Editing a minibinder against the methyltransferase RsmD

The target is 16S rRNA (guanine(966)-N(2))-methyltransferase RsmD from Actinomycetota.

Target sequence: MRIIAGEAKGRQIKAPRGRATRPMRDFVREAVFSMLGEQTVGARVLDLFAGSGSLGLEALSRGAEEAVFVDSGREPGRIIRENMDRLGMADRGRVIRAEVLDYLRKASFPERPFNLIFIDPPYRIDLGYRQEMLGRLAAGGFLAPSAVVIIEAPLRSSSPGSPEGVHFRERRKYGETAVDVYVKE

Starting minibinder: MFFNLEDLTEDLFEDLYDYDELRGAGFTAEEAVRQLHPDASPEEFEKYLKLFEDNLPAFRKLIRR

Predicted starting complex, target first:
């Protein structure tokens, strides 16, 4: 798996064993960052269910200021740290080894809210969980003005309902993957 | 990266790193141990809690956290 653009363009990153590298995911990542454009520059990024950290690391490569990676798994946590070290980005990223909803409960009202939020949950995570995540993001002070929330899901899944203060903008389709886009305000 | 503690395992170092990040994110000591070791028995839980709290100050000095 490779960083697509920015300061780390072309550099390889490691992925958790058993997560097959898929050409579609590289395409989805490129499409997401193409859509975000300059919004990535200077952003504070939150990468939930971070896995390899590919989304947050791509954002850092494209000029994001910092990223917080949340994943409950020991192997993902180790791999994200290894990838940050390999890319020379260790001082711009933090890894929180927590279940995502527990993190959102405990880290509410951060001193610096996030501009970009990536959510790529495993397929076993249902709509109710996704709705609660989005609700806690909105109510817990995680979202800066005009923040963008990107949720990857199976195409056949429903989009979570919008909580107060967050507007569903669109669903984009990339093969069997859906990308739901929400904006704060 | 150099540690003068020949008994410090890679696993303990990773646990302390993760524990420190959880504490900084607002988790209590008990909550942080539960995140890292959700299946620990009551006896194992108390062992982890003591291990992490006893070693956290030295760990923070080592990594300049």

All structures here are computed, as are the binding outcomes scored from them, and nothing has been measured.

The first variant carries p.Gln35Lys, and predicted affinity decreases. In the binder's second helix, Gln35 rests against target Ala98 and hydrogen bonds to target Asp102 and the backbone of Glu99. Lysine forms a salt bridge with Asp102 but gives up the backbone bond, and binder Glu31 stops packing against target Lys106. A neutral amide that can both donate and accept hydrogen bonds seems to suit this spot better than a positive charge. The starting design remains the incumbent, the best so far and the base for further edits.

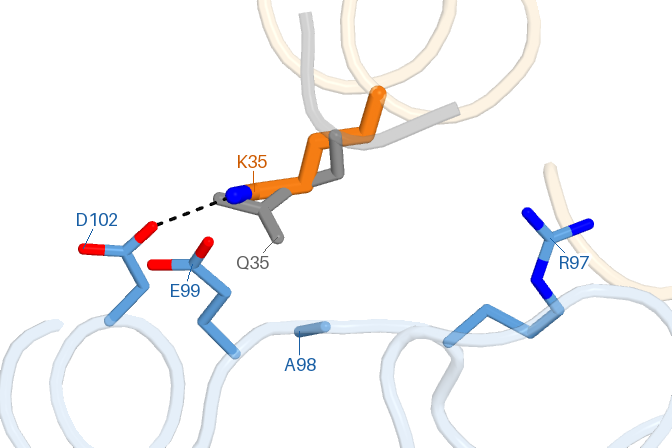
The p.Gln35Lys edit beside target Arg97, Ala98, Glu99 and Asp102, with the old side chain in gray, the new one in orange and target residues in blue. The close-ups each come from a single predicted structure, whose polar contacts are dashed; the text counts only contacts that most of the models share.

Combining p.Glu10Gln, p.Leu16Ala, p.Gly24Glu and p.Glu31Asp increases predicted affinity. Binder positions 10 and 16, in the first helix, make no lasting target contact before or after, and the new Glu24 only grazes target Arg94. The shorter Asp31 keeps both the packing and the salt bridge with target Lys106. Elsewhere, binder Asp15 gains a salt bridge to target Arg97, binder Ala25 forms a backbone-to-backbone hydrogen bond with target Ser108, and binder Glu14 shifts its packing from target Arg78 to Arg74. No single edit can take the credit, and all four pass into the new incumbent.

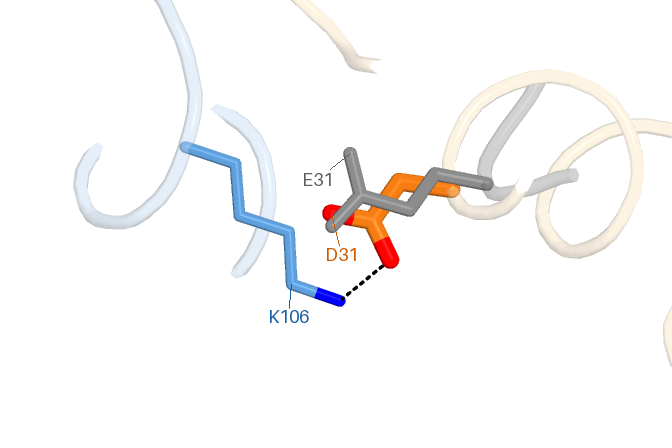
The p.Glu31Asp edit beside target Lys106.

With p.Tyr17Val alone, predicted affinity increases. This first-helix position lies against target Arg81 with either side chain, and the only other change is that binder Glu14 no longer packs on target Arg74. The contacts do not explain the gain, though a compact side chain may fit beside the arginine more easily than a ring. Val17 is carried forward.

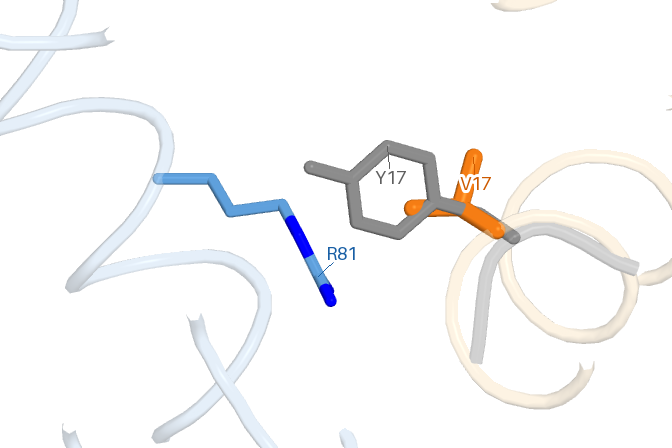
The p.Tyr17Val edit beside target Arg81.

The next variant brings together p.Glu21Gln, p.Asp31Glu and p.Gln35Arg, and predicted affinity decreases sharply. Binder Gln21 still touches target Arg94 but lacks the charge for a salt bridge. Glu31 keeps its bridge to target Lys106 without the packing. Arg35, like lysine earlier, pairs with target Asp102 and loses the bond to the Glu99 backbone. Binder Asp11 and Asp15 also lose their holds on target Arg74 and Arg97, respectively. Any of the edits could contribute, and none is kept.

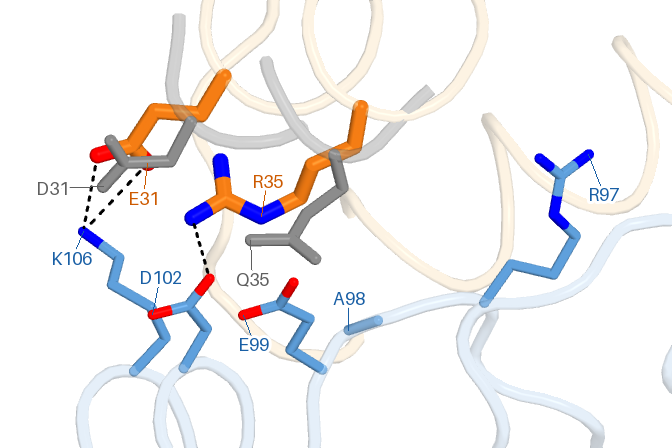
The p.Gln35Arg and p.Asp31Glu edits with target Arg97, Ala98, Glu99, Asp102 and Lys106.

Predicted affinity decreases with p.Ala25Gln. At the end of the binder's first helix, glutamine preserves the backbone bond to target Ser108 and adds packing against target Ile96, while binder Glu21 gains packing against target Arg94 and Ile96. These added contacts do not account for a loss. Perhaps a long polar side chain is costly to confine beside a hydrophobic residue. The incumbent keeps Ala25.

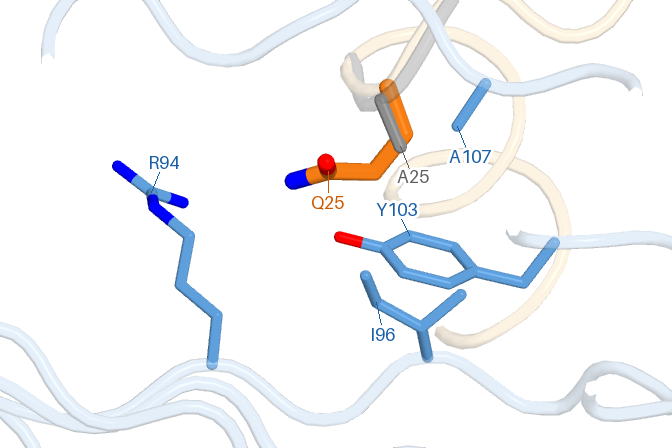
The p.Ala25Gln edit among target Arg94, Ile96, Tyr103 and Ala107.

For p.Val17Tyr, p.Glu24Gly, p.Asp31Glu and p.Phe59Ile together, the decrease in predicted affinity is large. Binder Tyr17 and Glu31 keep their predecessors' contacts, Gly24 loses the faint touch on target Arg94, and position 59, in the third helix, stays off the interface. However, binder Ala25 loses its bond to target Ser108, and binder Phe27 parts from target Ala107. Tyrosine has already compared poorly with valine, and the helix-weakening glycine might unsettle the neighboring loop, but these effects cannot be separated. The variant is dropped.

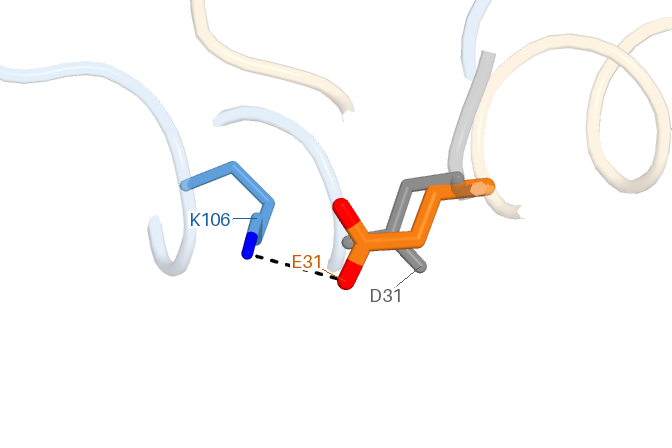
The p.Asp31Glu edit beside target Lys106.

A variant with p.Asp15Glu, p.Asp31Ser, p.Gln35Phe and p.Leu36Ala decreases predicted affinity steeply. It has no reliable modelled placement on the target, so only the old contacts can guide us. In the incumbent, Asp15 bridges target Arg74 and Arg97, Asp31 pairs with target Lys106, Gln35 supplies hydrogen bonds, and Leu36 lies against target Arg97. Disturbing both helices at once plausibly removes too much support, and the incumbent stands.

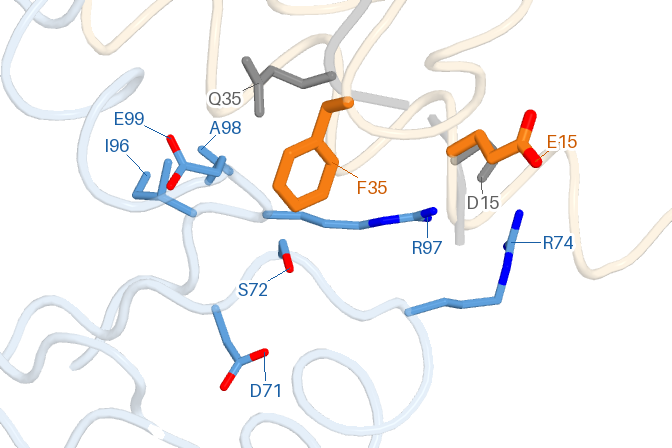
The p.Gln35Phe and p.Asp15Glu edits laid onto the incumbent's pose, near target Arg74, Ile96, Arg97, Ala98 and Glu99.

Next come p.Glu14Gln, p.Glu21Tyr, p.Ala25Glu and p.Asp31Lys, with a large decrease in predicted affinity. Binder Gln14 merely brushes target Arg74, Arg78 and Arg81, where glutamate formed salt bridges with Arg74 and Arg78. Tyr21 trades its bridge to target Arg94 for packing, and Lys31 loses touch with the like-charged target Lys106. Binder Glu25 picks up salt bridges to Arg94 and Lys106, and Glu24 also pairs with Arg94. The new pairs apparently cannot make up for those lost, and the edits are discarded.

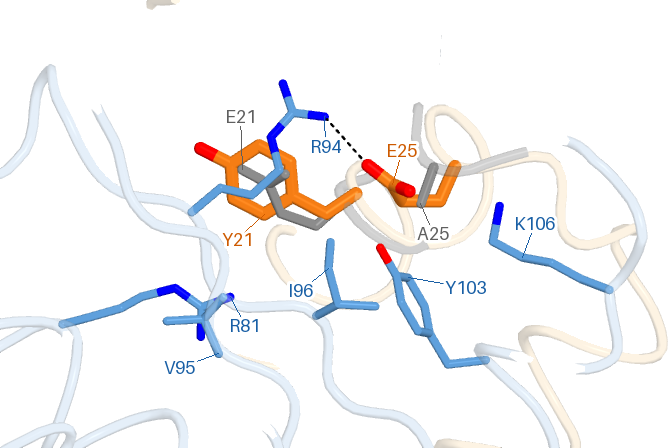
The p.Ala25Glu and p.Glu21Tyr edits with target Arg81, Arg94, Val95, Ile96, Tyr103 and Lys106.

The edit p.Leu36Ile leaves predicted affinity essentially unchanged. Leucine, in the binder's second helix, packs against target Arg97, whereas the isoleucine variant meets that residue through a backbone hydrogen bond. Binder Leu22 also comes to rest on target Ile96. These equally sized hydrophobic side chains appear interchangeable here, and with no clear gain the incumbent retains leucine.

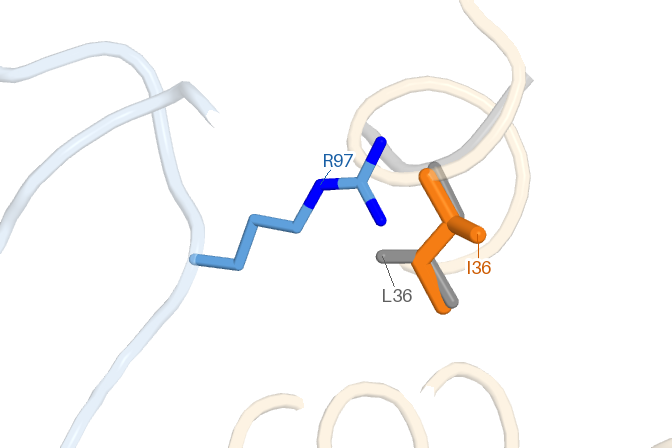
The p.Leu36Ile edit beside target Arg97.

When p.Glu14Gln, p.Val17Tyr, p.Phe27Gln and p.Gln35Leu are combined, predicted affinity decreases greatly. No dependable binding pose emerges. In the incumbent, Phe27 sits in the loop after the first helix and packs against target Tyr103, Lys106 and Ala107, a surface that glutamine would probably cover poorly. The variant also removes the charge at binder position 14, restores the ring at 17 and leaves 35 without side-chain hydrogen bonding. The blame cannot be divided, and nothing is retained.

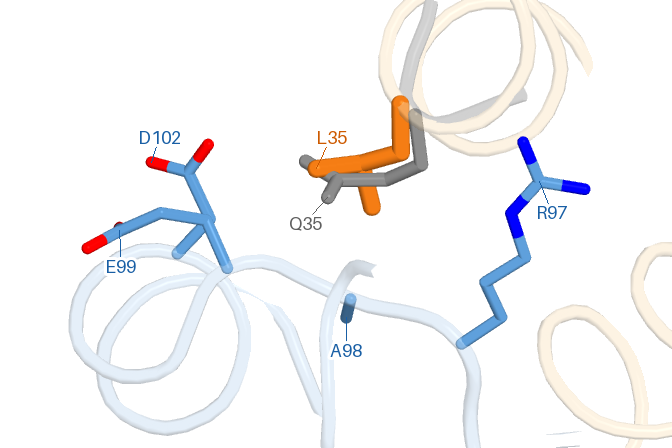
The p.Gln35Leu edit laid onto the incumbent's pose, near target Arg97, Ala98, Glu99 and Asp102.

On its own, p.Glu21Tyr produces a large decrease in predicted affinity. Tyrosine packs against target Arg94, but the glutamate's salt bridge is gone, and no other contact changes. This suggests that the first helix needs a negative charge here and that merely touching the arginine is not enough, which also fits the earlier variants with glutamine or tyrosine at this position. Glu21 stays.

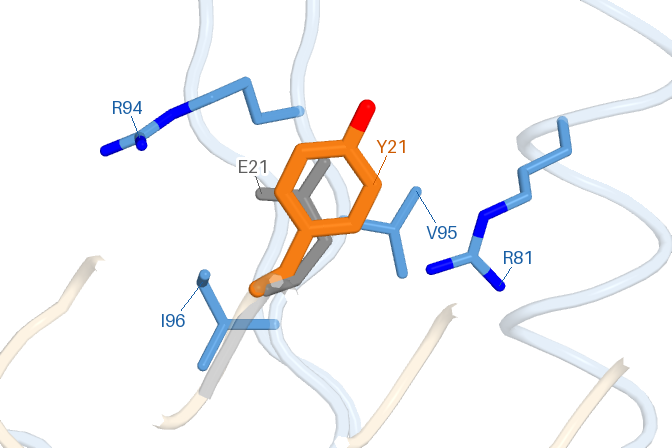
The p.Glu21Tyr edit with target Arg81, Arg94, Val95 and Ile96.

Predicted affinity decreases heavily with p.Asp18Asn, p.Glu21Gln and p.Phe27Asn. The binder's placement becomes too uncertain to read new contacts. In the incumbent, Asp18 reaches from the first helix to form salt bridges with target Arg81 and Arg97. Turning it and Glu21 into amides preserves shape but removes charge, while asparagine at 27 gives up the aromatic ring. Losing Glu21 might be enough by itself, so this rejected variant says little about the other positions individually.

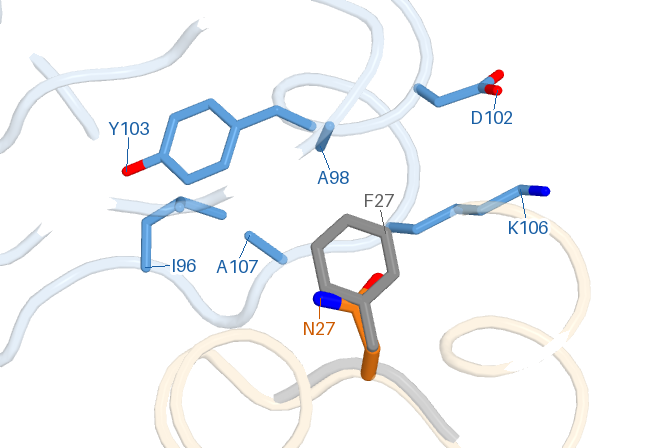
The p.Phe27Asn edit laid onto the incumbent's pose, among target Ile96, Ala98, Asp102, Tyr103, Lys106 and Ala107.

The set p.Asp11Leu, p.Glu14Asp and p.Leu36Ala brings a sharp decrease in predicted affinity. Its pose is also unresolved. Binder Asp11 had packed against target Arg74 and hydrogen bonded to it through the backbone, and leucine removes an acid from this positive neighborhood. Asp14 keeps its charge but may reach target Arg74 and Arg78 less well, and Ala36 offers little surface to target Arg97. The incumbent is unchanged.

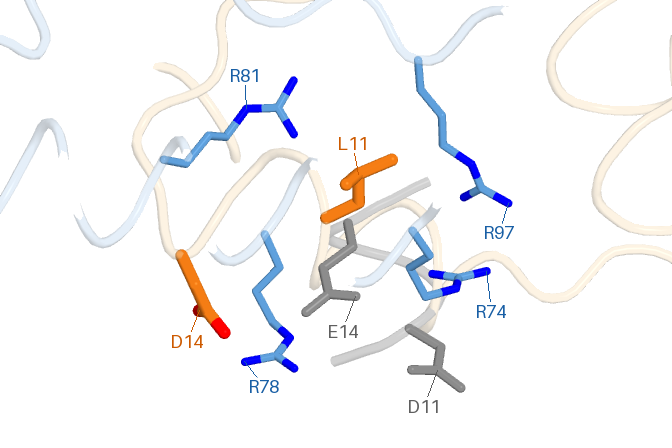
The p.Glu14Asp and p.Asp11Leu edits laid onto the incumbent's pose, with target Arg74, Arg78, Arg81 and Arg97.

With p.Leu62Ala, predicted affinity holds about steady. This position in the binder's third helix has no persistent target contact as either leucine or alanine, which probably explains the indifference. The edit is not adopted.

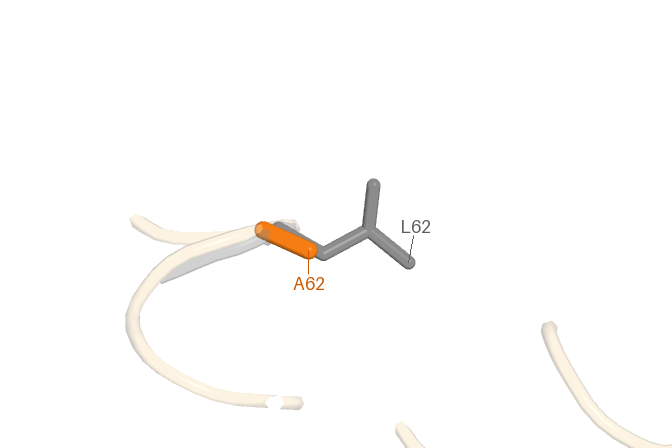
The p.Leu62Ala edit, with no target residue close enough to be drawn.

Another variant joins p.Asp11Glu, p.Glu14Ser, p.Asp18Glu and p.Leu36Arg, and predicted affinity decreases by a wide margin. The model cannot settle on a trustworthy pose. Binder positions 11 and 18 stay acidic but grow longer, Ser14 cannot form the old salt bridges to target Arg74 and Arg78, and Arg36 would put a positive charge beside target Arg97. Lost attraction and added repulsion are both plausible causes, and the variant is set aside.

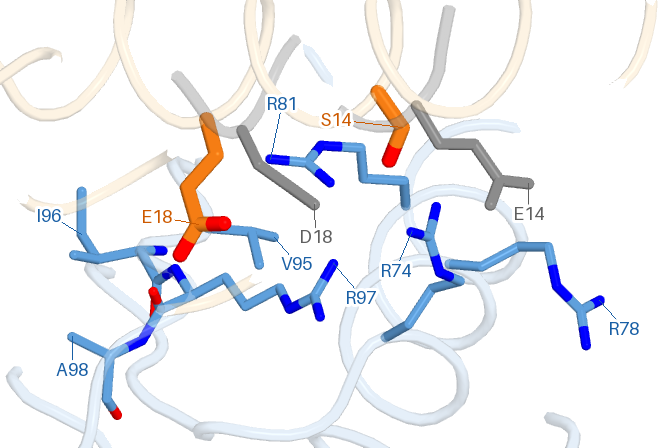
The p.Asp18Glu and p.Glu14Ser edits laid onto the incumbent's pose, near target Arg74, Arg78, Arg81 and Arg97.

A large decrease in predicted affinity follows from p.His36 replacing leucine, the single edit p.Leu36His. It is enough to leave the binder without a credible pose. A flat, polar imidazole presumably cannot reproduce leucine's fit against target Arg97, whose long hydrocarbon stem can accept hydrophobic packing. The incumbent keeps Leu36.

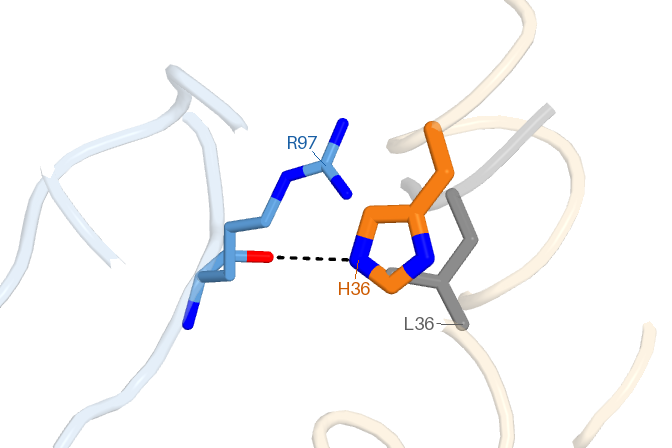
The p.Leu36His edit beside target Arg97.

Trying p.Leu36Ala alone decreases predicted affinity sharply. Alanine hardly reaches target Arg97, binder Asp15 loses its salt bridge to that arginine, and binder Asp11 loses its packing and backbone bond with target Arg74. Hydrophobic bulk at position 36 thus seems to support the first helix's contacts too. This edit, also rejected, could explain much of the loss in the earlier combinations that contained it.

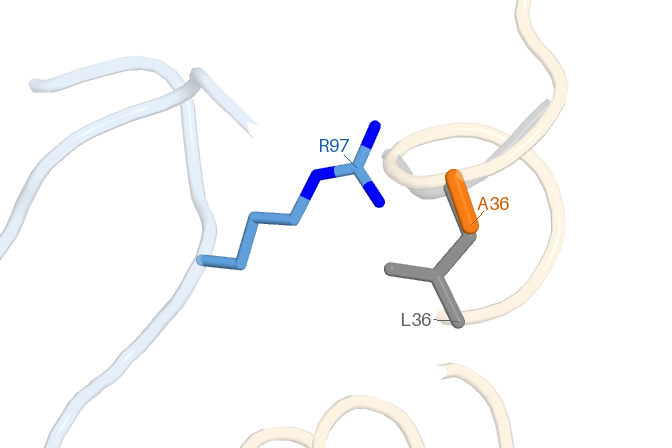
The p.Leu36Ala edit beside target Arg97.

With p.Phe3Val, p.Leu36Ile and p.Arg64Gly, predicted affinity increases. Binder positions 3 and 64 lie near the chain ends and make no sustained target contact before or after. Ile36 again replaces packing on target Arg97 with a backbone hydrogen bond, and binder Asp11 loses its backbone bond to target Arg74. Since isoleucine alone made little difference, the gain likely involves the terminal edits or the combination. Removing Arg64 might help against so positive a surface, but the contacts offer no explanation. All three edits enter the incumbent.

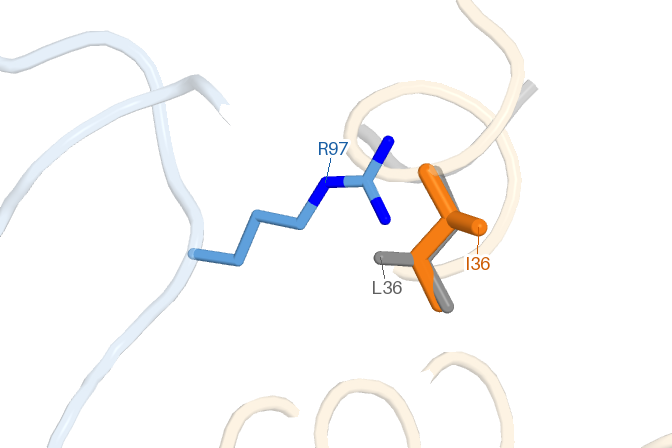
The p.Leu36Ile edit beside target Arg97.

This design is the best overall, with a confidently modelled interface and a large increase in predicted affinity over the start. It carries p.Phe3Val, p.Glu10Gln, p.Leu16Ala, p.Tyr17Val, p.Gly24Glu, p.Glu31Asp, p.Leu36Ile and p.Arg64Gly.

Final minibinder: MFVNLEDLTQDLFEDAVDYDELREAGFTAEDAVRQIHPDASPEEFEKYLKLFEDNLPAFRKLIGR

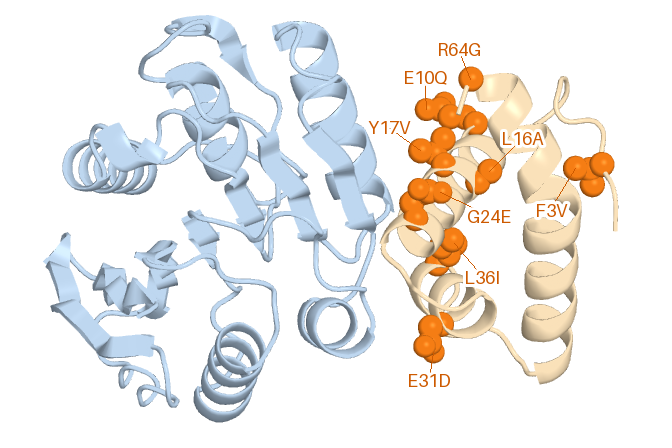
The whole final complex, with the target in pale blue, the binder in pale orange and side chains that differ from the start as orange spheres.

For this target, the predictions favor an acidic helix facing a row of arginines. Binder Asp11, Glu14, Asp15 and Asp18 meet target Arg74, Arg78, Arg81 and Arg97, while binder Glu21 pairs with target Arg94 and binder Asp31 with target Lys106. The case for an acid is clearest at 21, as the others were changed only in combinations.

Around those charges, the predictions favor compact valine at binder position 17, small alanine at 25, hydrogen-bonding glutamine at 35, and leucine or isoleucine at 36. Binder Phe27 covers target Asp102, Tyr103, Lys106 and Ala107 and looks worth keeping, though it was never edited alone. They argue against neutralizing or reversing the interface acids, and against tyrosine at 17 or 21, glutamine at 25, a positive charge at 35, and alanine or histidine at 36.